# Varying a nanobody against the MSP domain of D2007.2

The starting design is a 115-residue nanobody modelled against the MSP domain of the uncharacterized *Caenorhabditis elegans* protein D2007.2.

Target: GVTVIPRVARFSIEGGLSTHTLMNHSDNRIAVKITCSDNNMYRVTPVYATVEPGQSLPLHIARITSDLIKRDRLCVNILEADGNKEAREIFKKNANTRAPASINMALEA

Starting design: QLQLVESGGGLVQAGGSMRLSCAASRNIKFALLGWHRQAPGKQRELVAKIFLGDIDYADSVKGRFTISRDNTKNTVYLQMNSLKVEDTAVYYCAASGGFNGFDYWGQGTQVTVSS

In silico complex, binder last:
């Protein structure tokens, strides 16, 4: 399967950076798309990626300085990747035909 | 809660230079910071913004103005060189609580460029 560690990102109201590792334990190449419940407060790098079997992907999450305290989440959306297609193309072409697997990450301030 | 105070404005001759400062009441390392200006009778316009290493300038000031910051002093700066009469405005320091706009504003500092 696929794992993300850690699955919680903690910040203060001053903002900050959080680093996480996505690991592809499966036998298949995967495409990843990361979505956020509040793109006004958080930036994630990368938003799209492919990950080879047995490889990992670093995820970087930034929270802007904000006095607003609320719970948010990232959704790591996963599709099997065929051939050498890029993740953005895979998600675009399959938007209405394949439901991705998902991993939720908590964003806590 | 976040407070911003501008300083450094005044009268300068065209072709001259001036440096504006903006002191923040808390850590600004992860703030989106900007300078805006408003000339008489005009809408407030973005001059420059900075977030971490990403800097953006209005076309009218590119090559003449430089935004920078000192995180240890919680201060953002605007260095203004080759000043023109059309740069005359009240200059505002701003910070955002989100990437889509500016939520915190200083009181403004007047910059007047004389010919």
């Amino acid at each position: 399967g696929v794992t993300v560690i850690p699955r919680v990102a903690r910040f203060s109201i001053e903002g900050g950076l959080s680093t996480h590792t996505l690991m592809n334990h499966s036998d298949n190449r995967i495409a990843v798309k990361i979505t956020c419940s509040d793109n006004n407060m958080y930036r994630v790098t990368p938003v799209y990626a492919t990950v080879e079997p047995g490889q990992s992907l670093p995820l970087h999450i930034a929270r802007i300085t904000s006095d607003l305290i609320k719970r948010d989440r990232l959704c790591v959306n996963i599709l099997e990747a065929d051939g050498n297609k890029e993740a953005r193309e895979i998600f675009k072409k399959n938007a209405n035909t394949r439901a991705p697997a998902s991993i939720n990450m908590a964003l806590e301030a | 809660q976040l407070q911003l105070v501008e300083s450094g404005g005044g009268l300068v001759q065209a072709g001259g230079s001036m440096r504006l400062s903006c002191a923040a009441s808390r850590n600004i390392k992860f703030a989106l910071l900007g300078w805006h200006r408003q000339a008489p009778g005009k809408q407030r316009e973005l001059v420059a913004k900075i977030f971490l290493g990403d800097i953006d300038y209005a076309d009218s000031v590119k090559g003449r103005f430089t935004i920078s910051r000192d995180n240890t002093k919680n201060t953002v700066y605007l260095q203004m060189n080759s000043l023109k009469v059309e740069d005359t405005a009240v200059y505002y320091c701003a910070a955002s609580g989100g990437f889509n706009g500016f939520d915190y504003w200083g009181q403004g500092t007047q910059v007047t460029v004389s010919s």

Numbering is sequential along each chain, with no antibody scheme. In the binder's CDR1 loop, F30 lies across target G15, G16 and L17, while R26 pairs with target D67. In CDR2, F51 meets target I64. In CDR3, F99 rests against target M41, Y42, R43 and I64. All structures and binding effects here are computed rather than measured, and may be mistaken.

Each step mutates the working design, meaning the best variant so far.

## Step 1

Q: Binder F30 covers target G15, G16 and L17, and its backbone hydrogen-bonds to target T65. How does F30N affect recognition?

A: Predicted recognition suffers, so the starting design stays. No reliable pose emerges, but a small polar amide probably cannot replace a broad ring lying over glycine backbone.

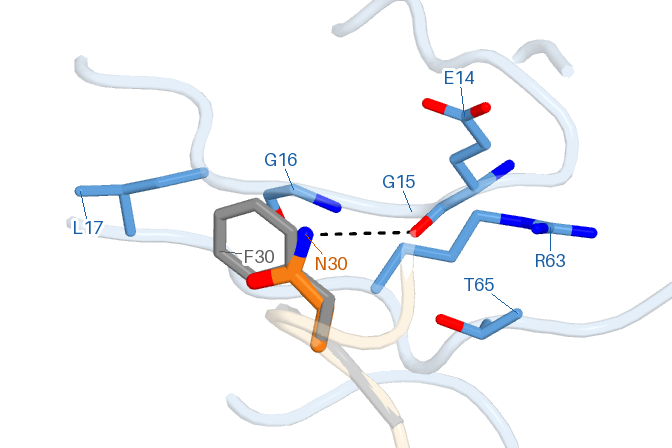
F30N near target G15, G16, L17 and T65, with the old side chain gray, the new one orange and target residues blue. In every panel, a dashed line is a polar contact in that particular model; some don't hold up in repeat predictions, and the text doesn't count them.

## Step 2

Q: Binder F30 lies on target G15 to L17, and binder N100 touches and hydrogen-bonds to target N40. Does F30K+N100Y leave binding intact?

A: No, predicted binding is badly impaired, and the pair is dropped. The new contacts are uncertain. Charged, flexible lysine seems a poor substitute for a flat ring, though tyrosine may share the blame.

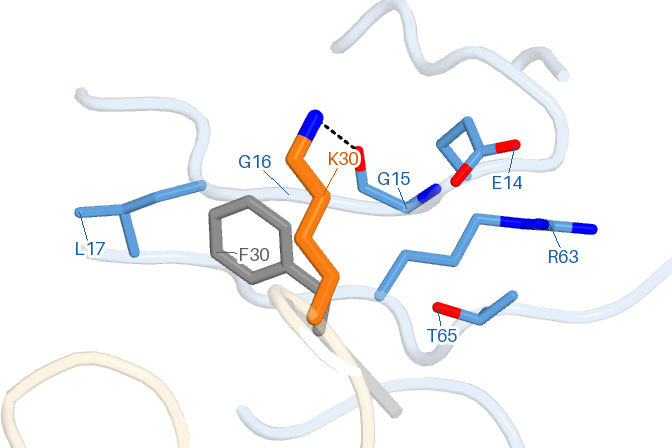
F30K near target E14, G15, G16, L17 and R63.

## Step 3

Q: Binder F30 covers target G15 to L17, binder G98 grazes target N40 and I64, and binder F99 meets target M41 to R43 and I64. How would you characterise the impact of F30Y+G98W+F99W on the bound state?

A: The modelled bound state is greatly destabilised, and nothing is kept. Its geometry is unclear, but adjacent tryptophans may be too bulky for this part of CDR3.

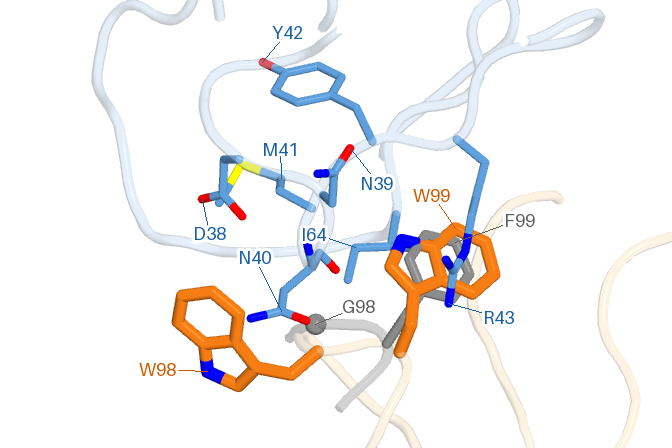
F99W and G98W with target N40, M41, Y42, R43 and I64.

## Step 4

Q: Binder S96 skims target I64 and T65, binder G97 hydrogen-bonds to target S66, and binder F99 engages target N40 to R43 and I64. Is binding lost with S96L+G97L+F99D?

A: Yes, predicted binding declines sharply, and the set is discarded. The binder cannot be placed with confidence. Aspartate would put a charge where a nonpolar ring sits, and the leucines may distort the loop.

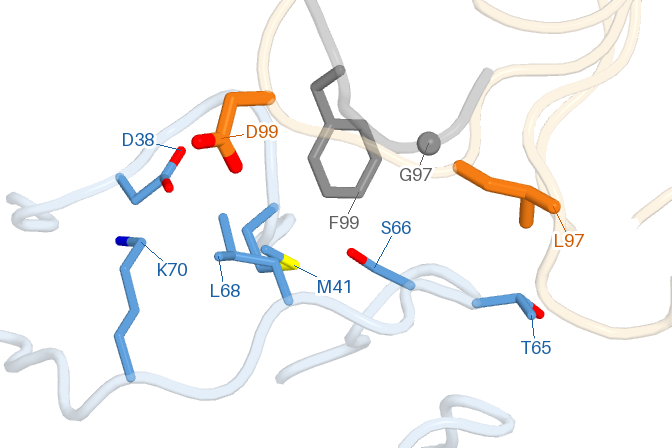
F99D and G97L near target M41, T65, S66 and L68, with the old binder overlaid on the new pose.

## Step 5

Q: The ring of binder F30 rests on target G15, G16 and L17. What does F30I do to recognition of the target?

A: Recognition is predicted to suffer, so phenylalanine remains. Although the pose is unresolved, the result suggests that hydrophobicity is not enough: branched isoleucine lacks a flat face to lay against the glycines.

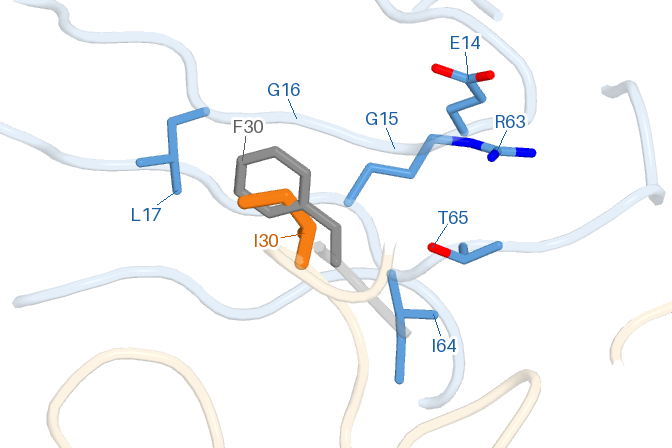
F30I beside target G15, G16, L17, I64 and T65.

## Step 6

Q: Binder F30 sits on target G15 to L17, binder G98 brushes target N40 and I64, and binder F99 contacts target N40 to R43 and I64. Does binding survive F30Q+G98W+F99Q?

A: No, computed binding is severely impaired, and the working design stands. No dependable contacts can be read. Trading both rings for polar glutamine plausibly removes much of the packing, and tryptophan may add strain.

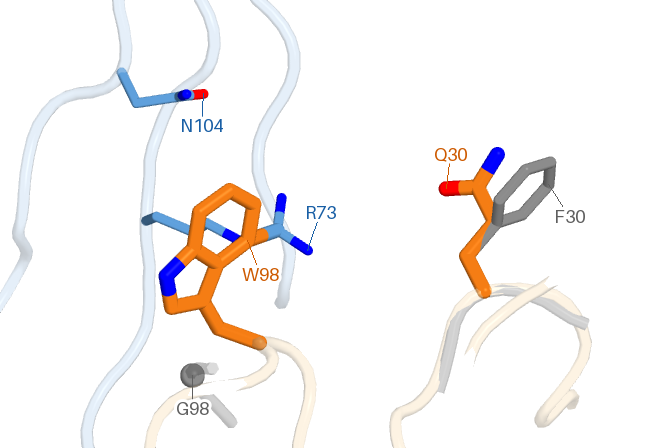
F30Q and G98W with target R73 and N104, the old binder superimposed on the new pose.

## Step 7

Q: Binder R26 forms a salt bridge with target D67. Binder F99 and N100 hydrogen-bond to target N40, with the ring against target M41 to R43 and I64. How does the bound state respond to R26E+F99Y+N100T?

A: It is strongly destabilised in the prediction, and the mutations are set aside. Without a trustworthy pose, the cause is open: glutamate could repel target D67, or the CDR3 changes could spoil the fit around target N40.

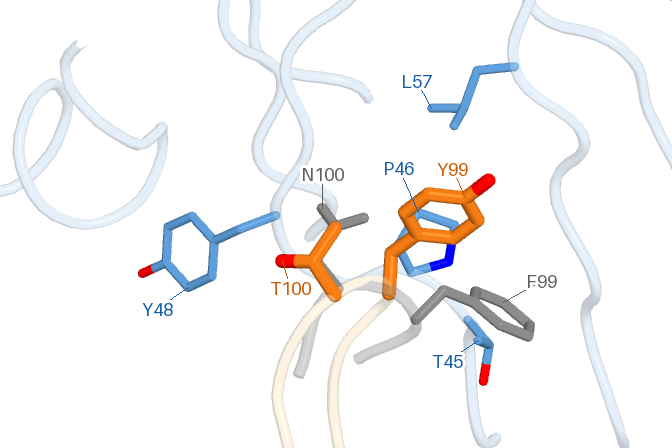
F99Y and N100T with target T45, P46, Y48 and L57, the old binder overlaid on the new pose.

## Step 8

Q: Binder F30 spans target G15 to L17, with backbone bonds to target T65. Is binding lost with F30S?

A: Yes, expected binding declines, and serine is not adopted. The placement is uncertain, but as with asparagine and isoleucine, the missing aromatic surface is a likely cause.

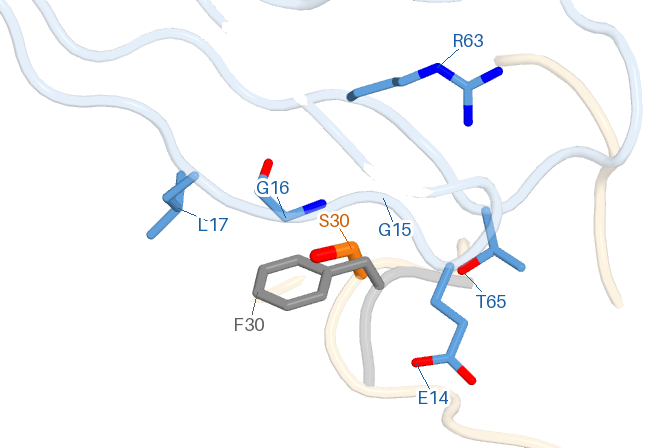
F30S near target G15, G16, L17 and T65.

## Step 9

Q: Binder R26 and Y104 reach target D67 by a salt bridge and a hydrogen bond respectively, while binder L32 only grazes target I64. What is the effect of R26N+L32W+Y104N on recognition?

A: Predicted recognition suffers greatly, so the starting design holds. The model settles on no clear arrangement. The shorter asparagines may fail to reach target D67, or tryptophan may crowd target I64.

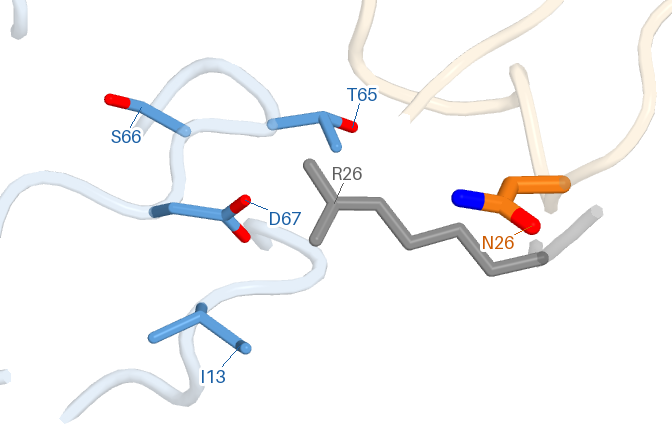
R26N with target I13, T65, S66 and D67.

## Step 10

Q: Binder G97 bonds through its backbone to target S66, binder G98 skims target N40 and I64, and binder N100 hydrogen-bonds to target N40. Does G97N+G98N+N100R leave binding intact?

A: Yes, and predicted binding improves, making this the working design. Binder N97 keeps the backbone bond, rests against target S66 and L68, and hydrogen-bonds to the backbone of target D67. Binder N98 and R100 both touch target N40, although position 100 loses its hydrogen bonds there and binder F99 loses one too. The asparagines may fill gaps beside these polar loops, but no mutation can be credited alone.

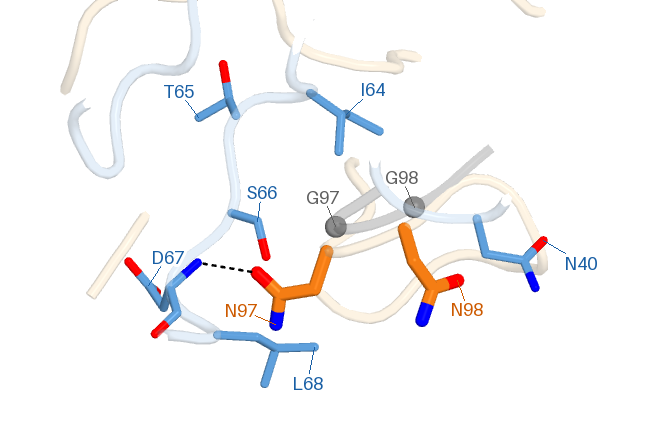
G97N and G98N with target N40, S66, D67 and L68.

## Step 11

Q: Binder F30 covers target G15 to L17, and binder N97 engages target S66, D67 and L68. How would you describe the bound state after F30Y+N97T?

A: Its predicted stability is about the same, and the pair is not carried forward. Binder Y30 covers the same patch, consistent with a preference for a flat ring, and binder T97 touches target T65 and S66. Hydrogen bonds from binder A31 to target T65 and binder Y104 to target D67 disappear. Perhaps in compensation, target R43 gains a contact with binder F51 and a salt bridge with binder D54.

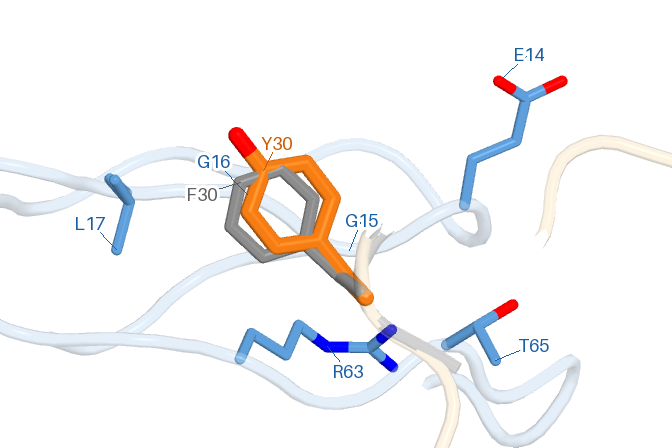
F30Y beside target G15, G16, L17 and T65.

## Step 12

Q: Binder F30 lies over target G15 to L17, and binder Y104 hydrogen-bonds to target D67. Is binding lost with F30L+Y104N?

A: Yes, modelled binding falls steeply, with no reliable pose, and neither mutation stays. Step 11 loses the bond from binder Y104 at no net cost, which hints that the missing ring at 30 matters more, without proving it.

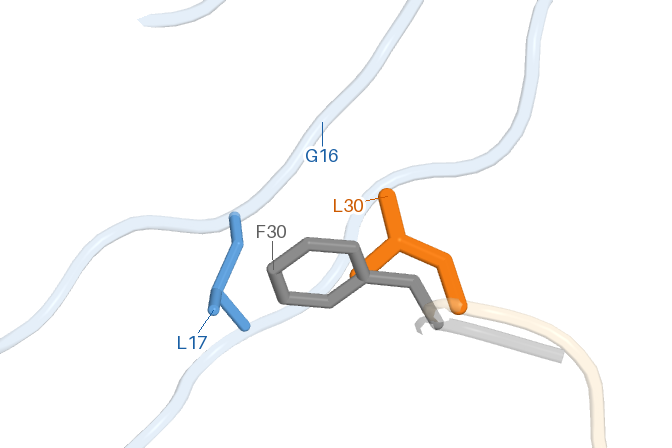
F30L near target G16 and L17, with the old binder laid over the new pose.

## Step 13

Q: Binder R26 pairs with target D67, binder F30 covers target G15 to L17, and binder F51 leans on target I64. How does R26Y+F30M+F51M affect recognition?

A: Computed recognition suffers heavily, and the set is dropped. The resulting contacts are unknown. Flexible methionines may replace rigid rings poorly, and tyrosine cannot form the salt bridge.

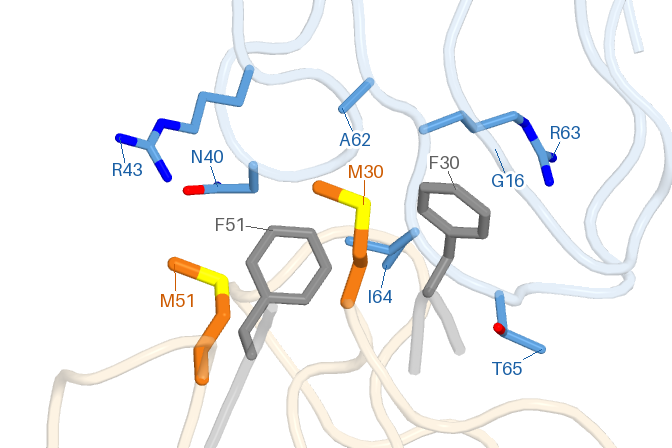
F30M and F51M with target G16, R43, A62, I64 and T65.

## Step 14

Q: Binder L32 now rests against target I64, and binder R100 against target N40. Does L32W+R100Y leave binding intact?

A: No, binding is predicted to be much weaker, and both are discarded. The pose is too uncertain to explain why. Crowding is plausible, but although each substitution appears in another poor variant, neither is tested alone.

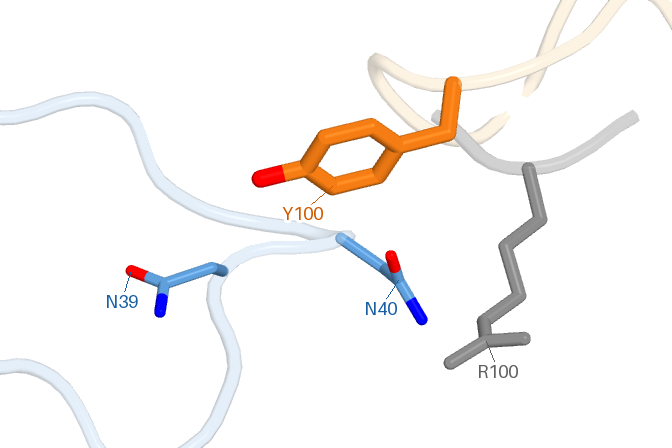
R100Y beside target N39 and N40.

## Step 15

Q: Binder F30 covers target G15 to L17, the backbone of binder A31 bonds to target T65, and binder L32 meets target I64. What is the impact of F30T+A31W+L32V on the bound state?

A: The predicted complex is greatly destabilised, so the working design is unchanged. No convincing pose appears. Removing the ring while adding bulk next door may disrupt how CDR1 sits.

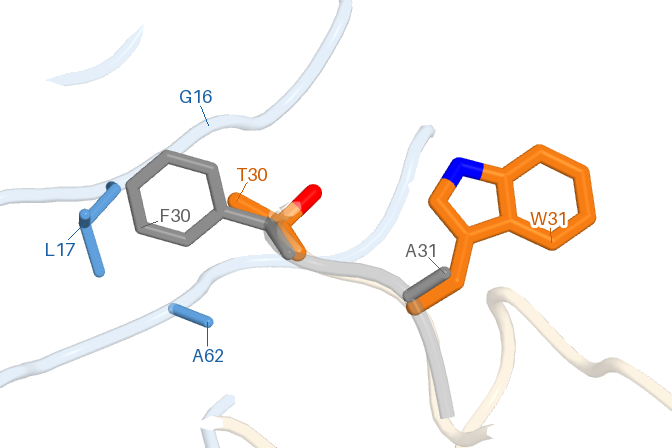
F30T and A31W with target G16, L17 and A62, the old binder superimposed on the new pose.

## Step 16

Q: Neither binder K29 in CDR1 nor binder G53 in CDR2 touches the target consistently. Is binding lost with K29E+G53T?

A: No, a slight gain is predicted, and both mutations join the working design. Neither new residue makes a lasting target contact, so the contacts do not explain the gain.

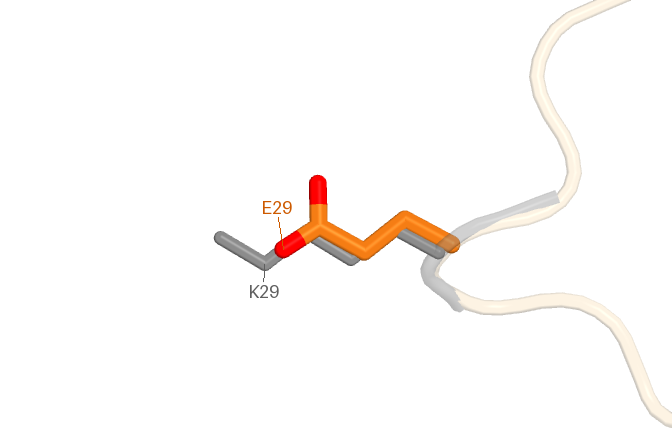
K29E, with no target residue near enough to be drawn.

## Step 17

Q: Binder A31 hydrogen-bonds through its backbone to target T65. How does A31V change recognition of the target?

A: Predicted recognition improves, and the mutation is carried forward. Binder V31 now presses against target T65 in place of that bond, and binder F51 gains target A62. The binder loses its R26 salt bridge, the L32 contact with target I64 and the N97 backbone bond to target S66. Valine's compact nonpolar bulk probably suits the threonine well enough, with the accompanying shift, to outweigh these losses.

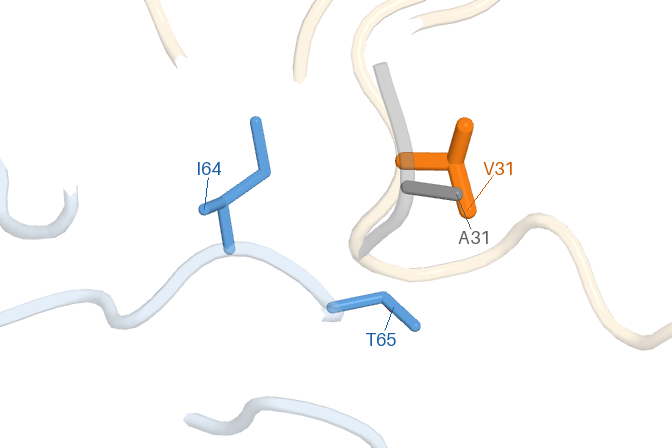
A31V beside target I64 and T65.

## Step 18

Q: Binder F30 covers target G15 to L17, and binder F99 lies against target N40 to R43 and I64. Does binding withstand F30S+F99T?

A: No, expected binding is severely impaired, and both phenylalanines stay. The model offers no dependable placement. Small hydroxyl side chains probably leave both patches uncovered, and F30S alone is already unfavourable in step 8.

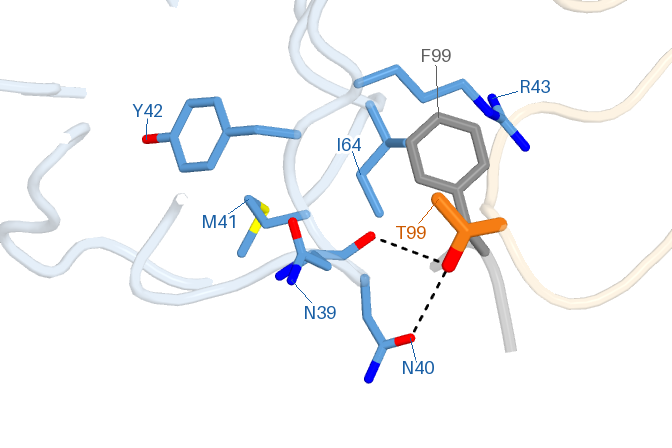
F99T with target N40, M41, Y42, R43 and I64.

## Step 19

Q: Binder I55 has no consistent target contact, and binder R100 now only brushes target N40. How would you characterise the bound state with I55T+R100N?

A: Its computed stability is essentially unaltered, and the working design stays. Binder T55 makes no stable contact, binder N100 touches and hydrogen-bonds to target N40, and binder Q1 gains a hydrogen bond to target D67. These bonds may merely replace ones made with water.

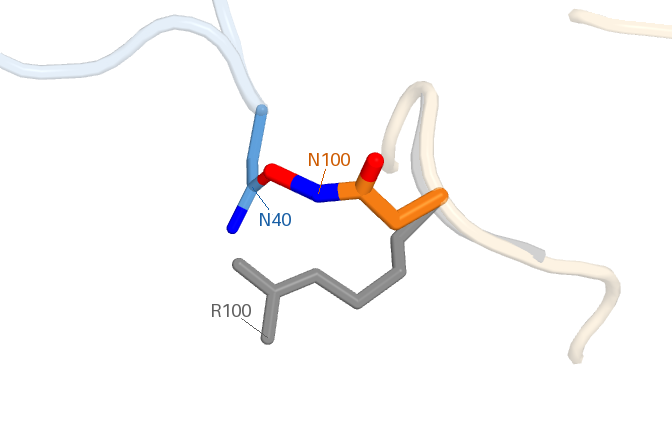
R100N beside target N40.

## What the target wants

The best design carries K29E+A31V+G53T+G97N+G98N+N100R. It is predicted to bind far better than the start, with moderate confidence in its interface.

Final design: QLQLVESGGGLVQAGGSMRLSCAASRNIEFVLLGWHRQAPGKQRELVAKIFLTDIDYADSVKGRFTISRDNTKNTVYLQMNSLKVEDTAVYYCAASNNFRGFDYWGQGTQVTVSS

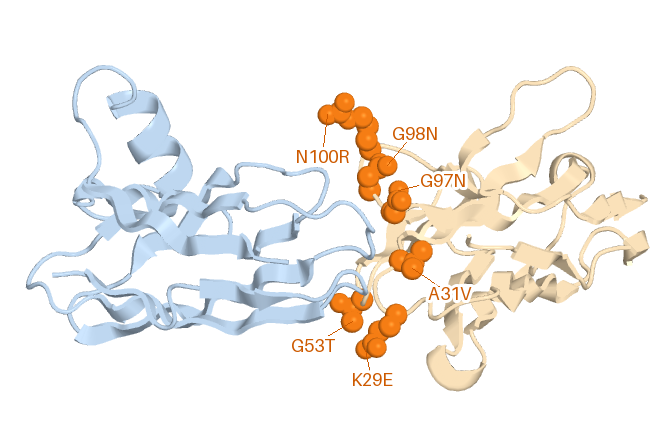
The final complex, with the target pale blue, the binder pale orange and side chains that differ from the start as orange spheres.

The predictions favour a flat aromatic ring at binder position 30, lying over target G15, G16 and L17 while the backbone bonds to target T65. Phenylalanine serves, and tyrosine appears tolerated in a paired change. They also favour keeping binder F99 against target N40 to R43 and I64, and binder F51 against target A62 and I64, although these two are only ever replaced alongside other mutations.

Around the rings, the predictions favour compact valine at binder position 31, against target T65. Small polar residues at binder positions 97 and 98 appear to suit the loops holding target S66 and N40, on evidence from grouped changes. Binder position 100 accepts arginine or asparagine.

The clearest thing to avoid is a nonaromatic residue at binder position 30. Combinations that replace binder F99, put tryptophan at 31, 32 or 98, or put tyrosine at 100 are also all predicted to bind far worse.